# Mutating a nanobody against an Ignicoccus SHSP domain protein

The target was an SHSP domain-containing protein from Ignicoccus.

Target sequence: MVRVSPNGKAEPLHTVFDLPDRVEILIDLPLADEKSLTVSLYQKTLKVRAKLREKILIGGYEVEEYVKIMKIPEDVDEEYELEIVNREGPIVVIVFPKAARP

Starting nanobody, numbered sequentially along the chain: QVQLVESGGGSVQAGGSLRLSCAASGYTDSINSMAWFRQAPGKGDERVAVIYVGGGITNYADSVKGRFTISQDNAKNTVYLQMNSLKPEDTALYYCASRDRGSPRFDFDNWGQGTQVTVSS

Predicted complex (target, then binder):
Amino acid sequence: MVRVSPNGKAEPLHTVFDLPDRVEILIDLPLADEKSLTVSLYQKTLKVRAKLREKILIGGYEVEEYVKIMKIPEDVDEEYELEIVNREGPIVVIVFPKAARP
Amino acid sequence: QVQLVESGGGSVQAGGSLRLSCAASGYTDSINSMAWFRQAPGKGDERVAVIYVGGGITNYADSVKGRFTISQDNAKNTVYLQMNSLKPEDTALYYCASRDRGSPRFDFDNWGQGTQVTVSS
């Protein structure tokens, strides 16, 4: 369920897959403009932002931007890989390798 | 299908700056990301910086965070690496790569020939 706030922002739905060699984070950004997508990572805090192509109403609030802020596990490498799947209703896949150790 | 040509390498003293360029040509619509890699003598390849389609998503190796900036030219299929506060350990062959959409993650499909960067103390 998407959380919304009166400041025009909504928190998108996400799924985390914790695998033996990696963590995959999928973020569902329906109606987002992929060209507006930004991703920043600072001290294991991931911030994902995307503007919607048009303002929409969710729960009575006008929403114009997705914002997701989350911690990533301490045992992953911050050198991630990223894909945008389905550019019309984008899903962002962010893959963090786990630190390589014998 | 995608041709990558690097330029801008050279010699500079520690603390200096260089700007590398990577021009992409061919079928560039398939590109998911472009990256700069480097290979220092006796070491393996290191992914230095990546820029993803749209240009608003960048990622850096810890060794260069805060010193290097990857960017792209909206009017051309050209990616840049601005390298500031260079250190002798930045000495390496720098080369550009691109990964197509759908390719295995962390595997790059197209590679340039490289441009040498030498940082003297």

All structures and changes in binding described here were computed, and none was tested in an experiment.

(1) The first mutant changed the binder from Y to I at position 52, R to E at 99, R to Q at 101 and F to V at 106. Y52 had hydrogen-bonded to target Y80, E81 and L82, and R99 had formed salt bridges with target E81 and E83. R101 had sat near target R87, and F106 against target Y80, E81 and P97. Predicted binding was far weaker, with no reliable placement on the target. A glutamate facing two others may have been repelled, though no mutation could be singled out.

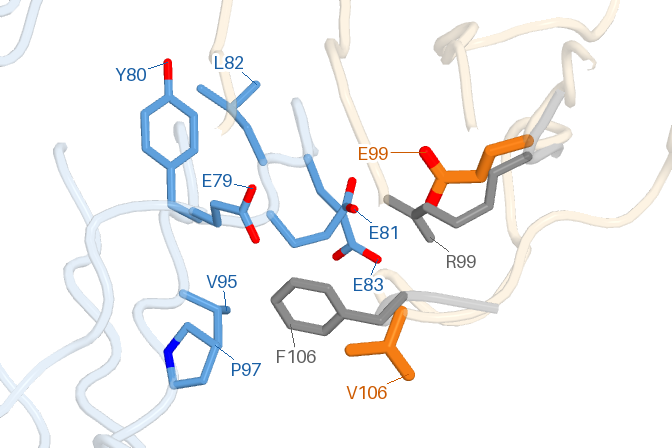
F to V at 106 and R to E at 99, overlaid on the baseline pose, with old side chains gray, new ones orange and target residues, including E81, E83 and P97, blue. Dashes in these pictures mark polar contacts in a single prediction; only those that persist from model to model count as bonds in the text.

(2) Next came N to Y at position 32, V to M at 53, I to V at 57 and N to S at 59. Both asparagines had hydrogen-bonded to the target backbone, V53 had grazed target E34 and I84, and I57 had nestled against target L37, T38, V39, Y80 and L82. The result was much weaker predicted binding. No dependable complex emerged, perhaps because backbone bonds and hydrophobic packing were disturbed together.

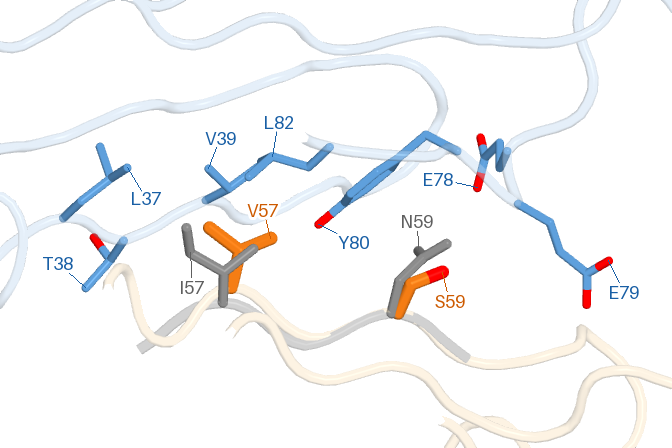
I to V at 57 and N to S at 59, overlaid on the baseline pose near target L37, V39, E78 and Y80.

(3) The mutation N to M at position 59 replaced a CDR2 residue that hydrogen-bonded to the backbone of target E78 and Y80. Predicted binding weakened. Methionine lay against target E79 and Y80, but could not supply the amide's bonds, a likely cause. Binder T58 and K65 also lost their links to the target, although binder R47 gained a salt bridge to target E79.

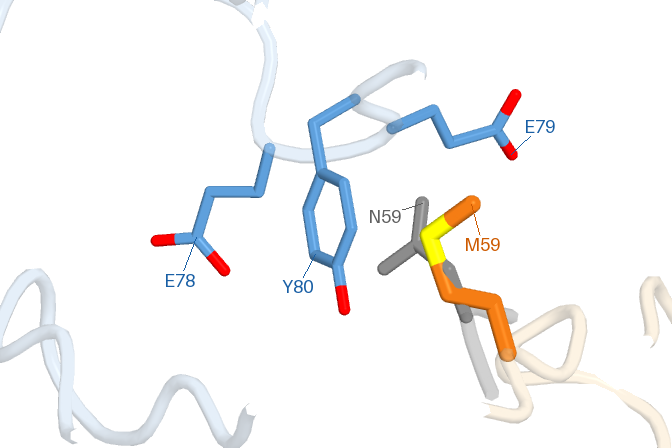
N to M at 59, beside target E78, E79 and Y80.

(4) Mutating I to Y at position 57 put an aromatic ring where isoleucine had met the patch around target L37, V39 and L82. This mutant was predicted to bind far more weakly, and its placement was uncertain. Tyrosine was probably too bulky for the site.

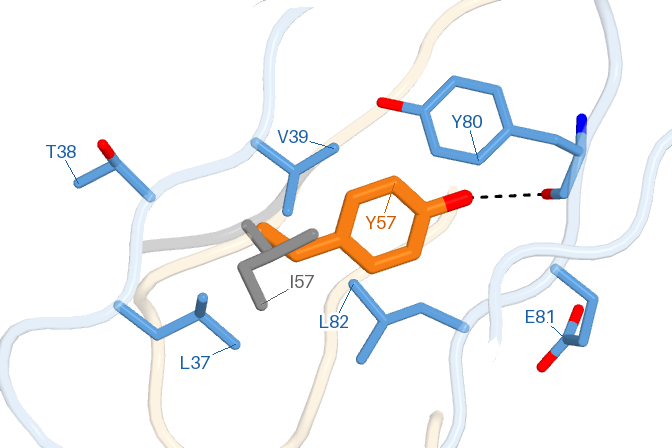
I to Y at 57, with target L37, V39, Y80 and L82.

(5) This mutant combined S to T at position 33, Y to F at 52, V to I at 53 and G to R at 54. Y52 had bonded to the target's Y80 to L82 stretch, while the others had only brushed the target. Predicted binding fell sharply. Without a trustworthy complex, the missing hydroxyl could not be separated from the added bulk and charge nearby.

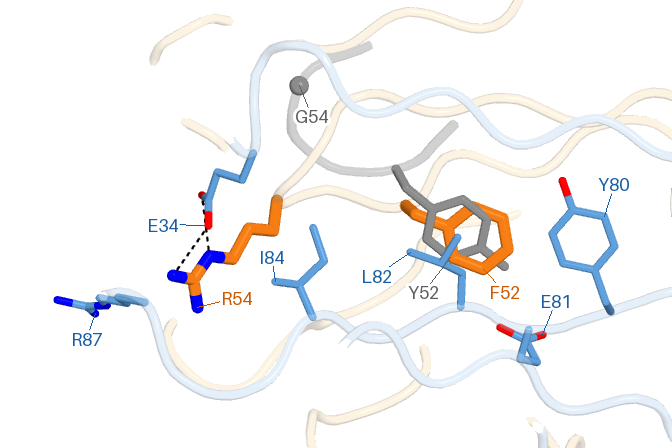
Y to F at 52 and G to R at 54, with target E34, E81, L82 and I84.

(6) Four mutations came together: T to Y at position 58, R to A at 99, S to N at 103 and F to Y at 106. T58 and F106 had both contacted target Y80, R99 had paired with target E81 and E83, and S103 had skimmed the latter. Binding was predicted to be much weaker, and the binder found no convincing position. Losing the arginine's salt bridges was one plausible contributor.

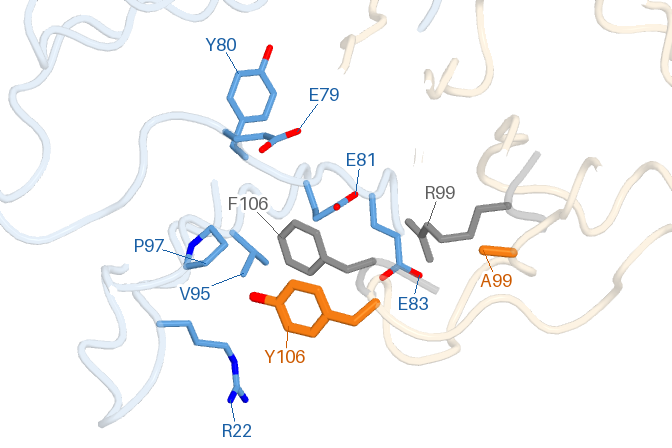
F to Y at 106 and R to A at 99, with target Y80, E81, E83 and P97.

(7) In CDR3, R to F at position 101 removed a positive charge that had sat close to target R87. Predicted binding came out weaker. The phenylalanine rested against that arginine, and this apparent relief of repulsion did not explain the loss.

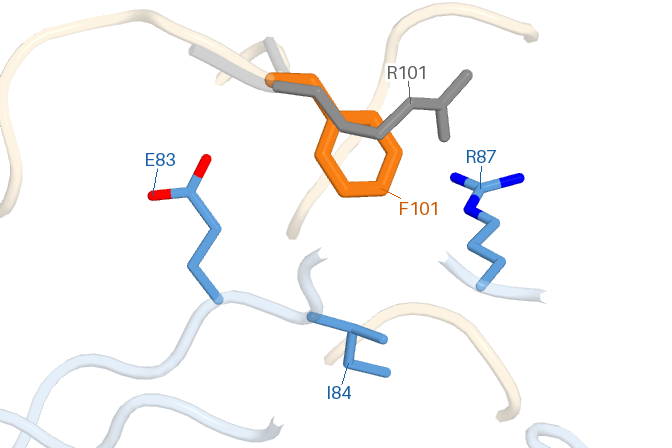
R to F at 101, near target E83, I84 and R87.

(8) The next mutant carried N to I at position 32, Y to L at 52, I to L at 57 and F to I at 106. The first three residues had all contacted target L82, and F106 had reached target Y80, E81 and P97. Far weaker predicted binding followed, with no credible bound arrangement. Aliphatic side chains may have been poor substitutes for the hydrogen-bonding groups and flat rings.

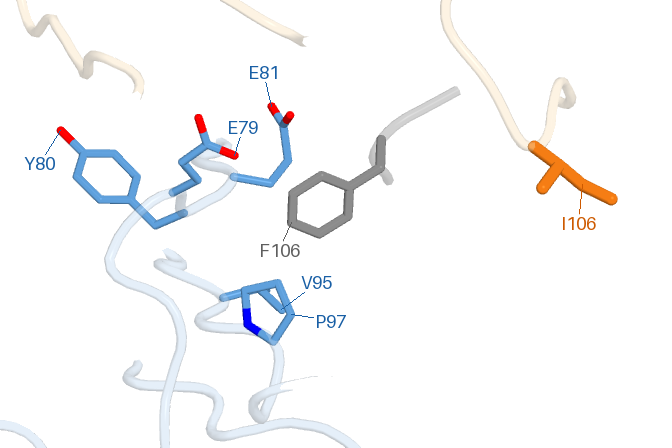
F to I at 106, overlaid on the baseline pose near target Y80, E81 and P97.

(9) G to N at position 56 added a side chain where glycine had lightly touched target L37, T38 and V39. Predicted binding was about the same, so the starting design remained the baseline. The asparagine hydrogen-bonded to the backbone of target K35. Elsewhere, binder G102 bonded to target E83, binder F106 reached target V95, and binder R105 no longer sat near target R22. Giving up glycine's backbone freedom may have offset these gains.

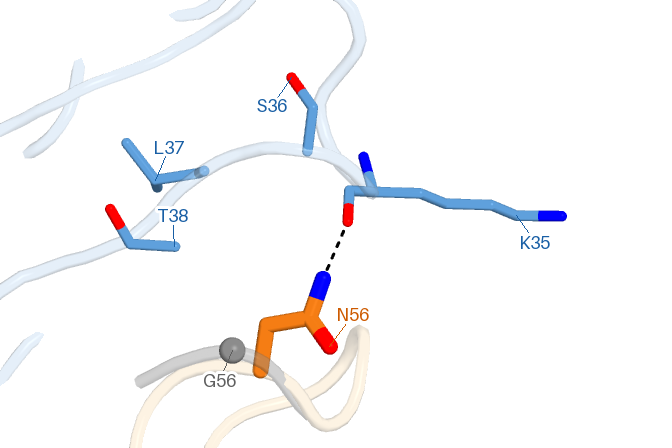
G to N at 56, beside target K35, S36, L37 and T38.

(10) R to P at position 105 replaced a CDR3 arginine that formed salt bridges with target E24 and E83, leaned on target E81 and V95, and lay near the like charge of target R22. Predicted binding was stronger, and this mutant became the baseline. Proline kept the packing without the salt bridges, and binder G102 gained a backbone bond to target E83, while binder I57 and T58 lost some contact. Mutant 9 had gained the same bond and shed the same repulsion without benefit, so proline may have helped by stiffening the loop.

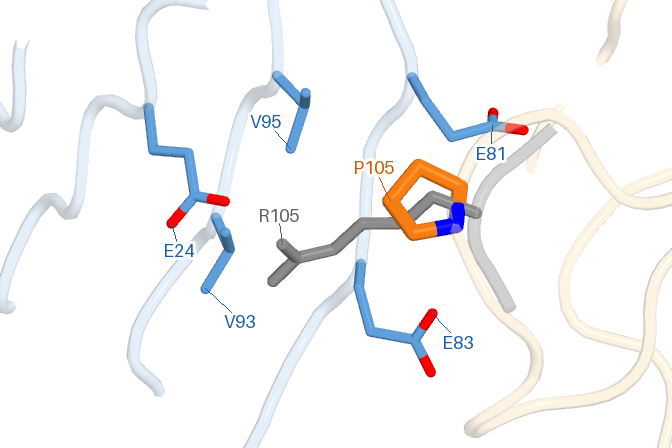
R to P at 105, with target E24, E81, E83 and V95.

(11) Onto the P105 baseline went Y to R at position 52, G to A at 55, I to L at 57 and R to L at 99. Y52 and R99 had bonded to target E81 and L82, G55 had grazed target K35 and L37, and I57 had covered the hydrophobic patch. The prediction was for far weaker binding, with no well-defined complex. Disrupting the central contacts from two loops at once was a possible cause.

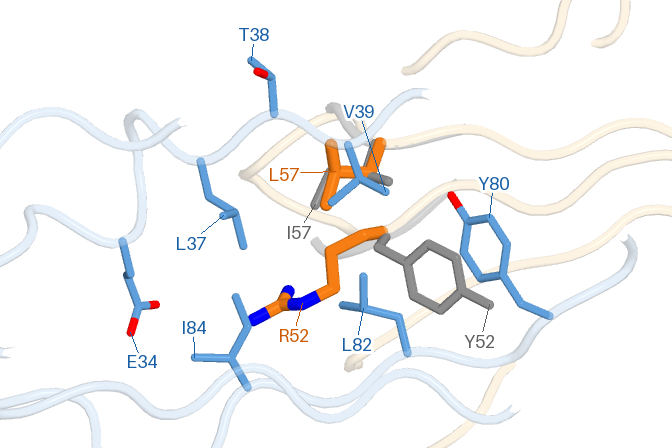
Y to R at 52 and I to L at 57, overlaid on the baseline pose near target L37, V39, Y80 and L82.

(12) Another mutant joined Y to A at position 52, G to F at 55, N to I at 59 and F to H at 108. Y52 and N59 had bonded to the target backbone, whereas G55 and F108 had made only glancing contact. Predicted binding weakened greatly. F55 reached target E34, I84 and R87, and I59 met target Y80 and L82, but A52 and H108 hardly touched anything on the target. The new packing apparently could not replace the lost ring at 52 and the backbone bonds.

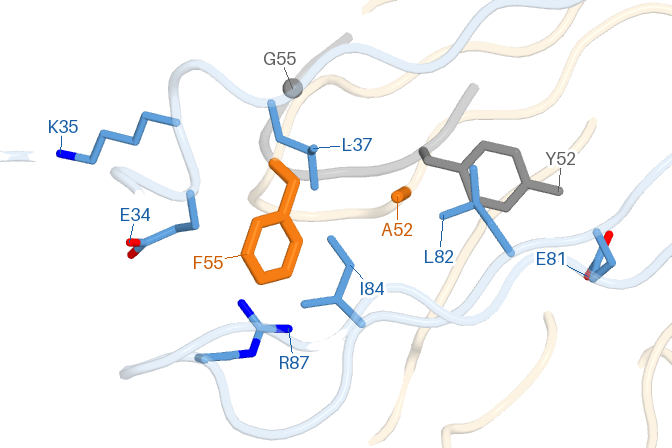
G to F at 55 and Y to A at 52, with target E34, L82, I84 and R87.

(13) The next set was M to I at position 34, Y to F at 52, G to I at 54 and P to E at 104. Binder M34 and P104 had made no lasting target contact, Y52 had bonded to target Y80, E81 and L82, and G54 had brushed target K35. Predicted binding strengthened, and all four mutations joined P105 in the baseline. F52 packed against the same three residues without hydrogen bonds, and I54 met target E34 and I84. Binder I34 stayed off the interface, and E104 just reached target R22. The added packing at 54 may have helped, but was never tested alone. The hydroxyl at 52, also removed in mutant 5, was dispensable in this setting.

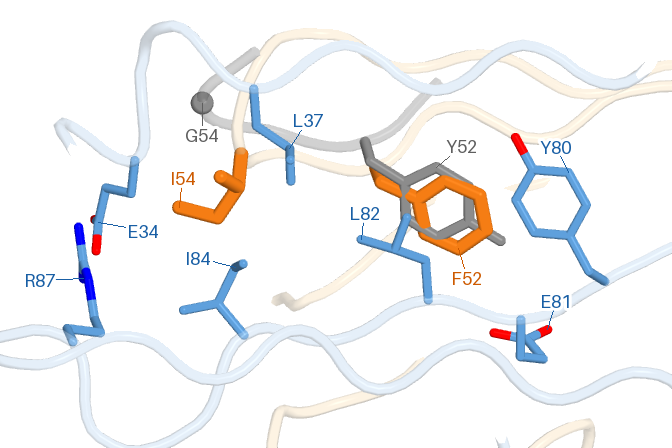
Y to F at 52 and G to I at 54, with target E34, Y80, E81, L82 and I84.

(14) N to R at position 59 lengthened the side chain that bonded to the backbone of target E78 and Y80. Against the new baseline, predicted binding was much weaker. Arginine kept the bond to target E78 and still lay against Y80, but no longer bonded to it. Since methionine had lost both bonds at less cost, arginine's size or charge probably mattered too.

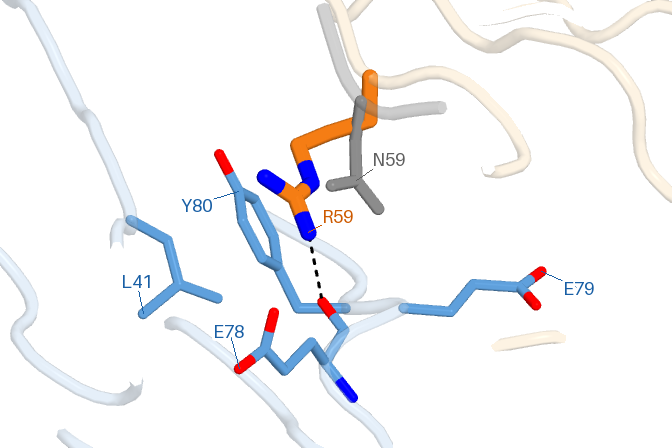
N to R at 59, with target L41, E78, E79 and Y80.

(15) R to Y at position 99 removed the arginine that paired with target E81 and E83 and bonded to the backbone of target L82. Predicted binding dropped steeply. The binder adopted a different pose, with the tyrosine against target H14, T15 and V16 and hydrogen-bonded to the histidine. That shift suggested the arginine had anchored the binder to the acidic strand.

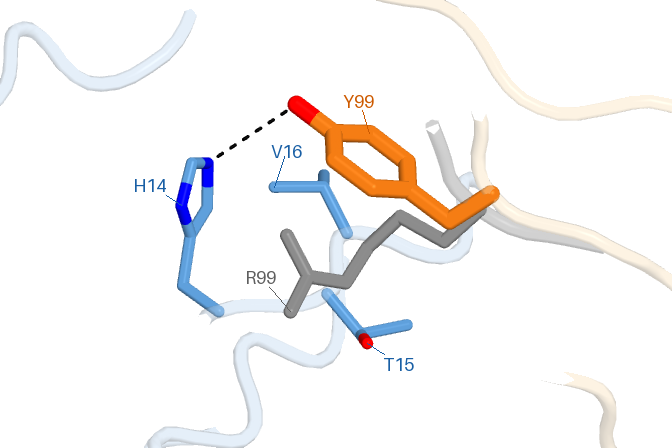
R to Y at 99, with the old binder overlaid on the new pose near target H14, T15 and V16.

(16) This mutant brought T to L at position 58, N to L at 59, R to P at 101 and F to K at 106. T58 and R101 had been marginal contacts, N59 had held the target backbone, and F106 had spanned target E79, Y80, E81, V95 and P97. Binding was far weaker in the prediction, and the complex could not be placed reliably. Loss of the amide at 59 or the ring at 106 could have contributed.

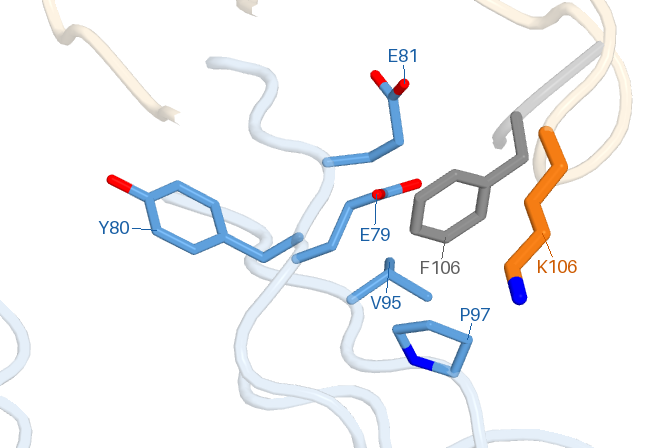
F to K at 106, overlaid on the baseline pose near target Y80, V95 and P97.

(17) F to W at position 106 enlarged the ring lying across target E79, Y80, E81, V95 and P97. Predicted binding was essentially unchanged, and the baseline kept phenylalanine. Tryptophan retained all those contacts except V95, suggesting that the site accepted a larger ring without rewarding it.

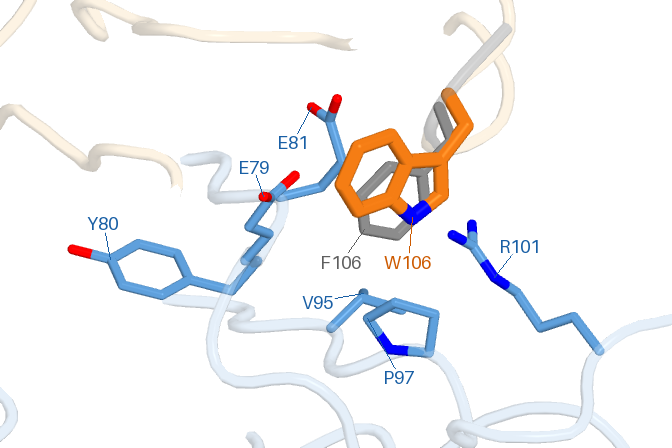
F to W at 106, with target E79, Y80, E81, V95 and P97.

(18) N to M at position 59 was tried on the current baseline, where asparagine still bonded to the backbone of target E78 and Y80. Once more, predicted binding was weaker. Methionine again offered only packing against target E79 and Y80, supporting the inference that the hydrogen bonds mattered.

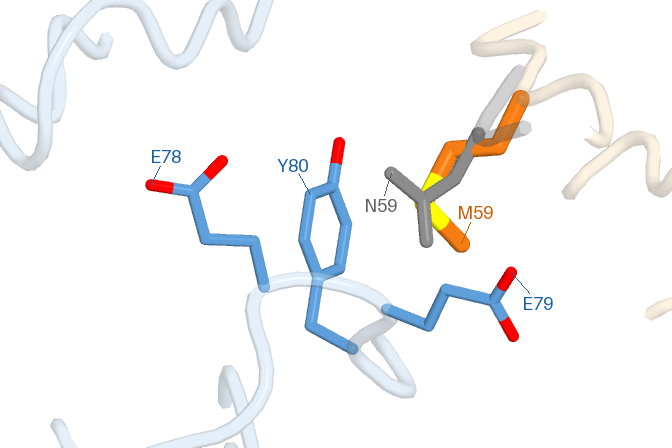
N to M at 59, next to target E78, E79 and Y80.

(19) D to L at position 100 swapped a CDR3 residue that had no consistent contact with the target. Predicted binding held about level, and the mutation was not kept. Leucine also stayed clear of the target, which probably explained the indifference.

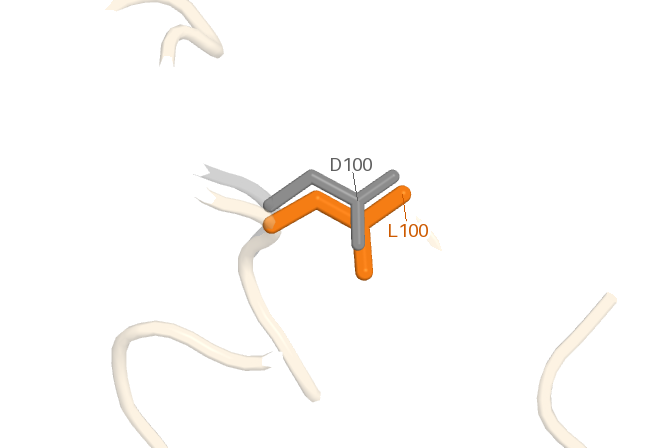
D to L at 100, with no target residue close enough to show.

The best design was mutant 13, with far stronger predicted binding than the start and a confidently modeled interface. It carried M to I at position 34, Y to F at 52, G to I at 54, P to E at 104 and R to P at 105.

Final sequence: QVQLVESGGGSVQAGGSLRLSCAASGYTDSINSIAWFRQAPGKGDERVAVIFVIGGITNYADSVKGRFTISQDNAKNTVYLQMNSLKPEDTALYYCASRDRGSEPFDFDNWGQGTQVTVSS

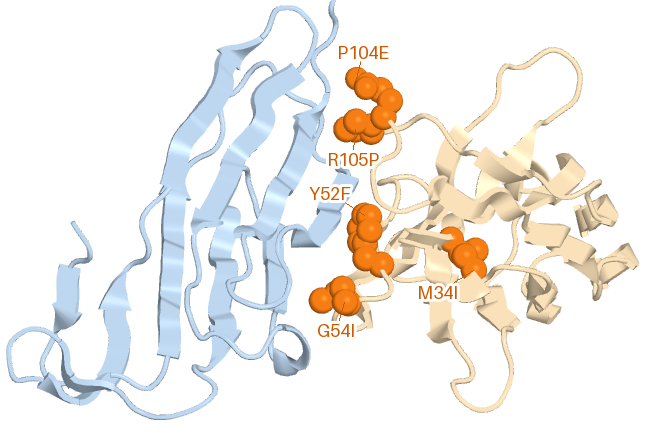
The final complex, with the target pale blue, the binder pale orange and side chains that differ from the start as orange spheres.

The predictions favored a binder that gripped the target's acidic E78 to E83 stretch by both backbone and side chains. That meant arginine at binder position 99 for the salt bridges and a compact asparagine at 59 for the backbone bonds, supported by binder N32, R47 and G102. Around this polar core, they favored fitted hydrophobic groups: isoleucine at 57 against target L37, V39 and L82, aromatic rings at 52 and 106, and proline at 105. Isoleucine at 54 added contact with target E34 and I84, though its own share of the gain was unknown. The mutations to avoid were tyrosine at 57 or 99, methionine or arginine at 59, phenylalanine at 101, and replacing several central contacts at once.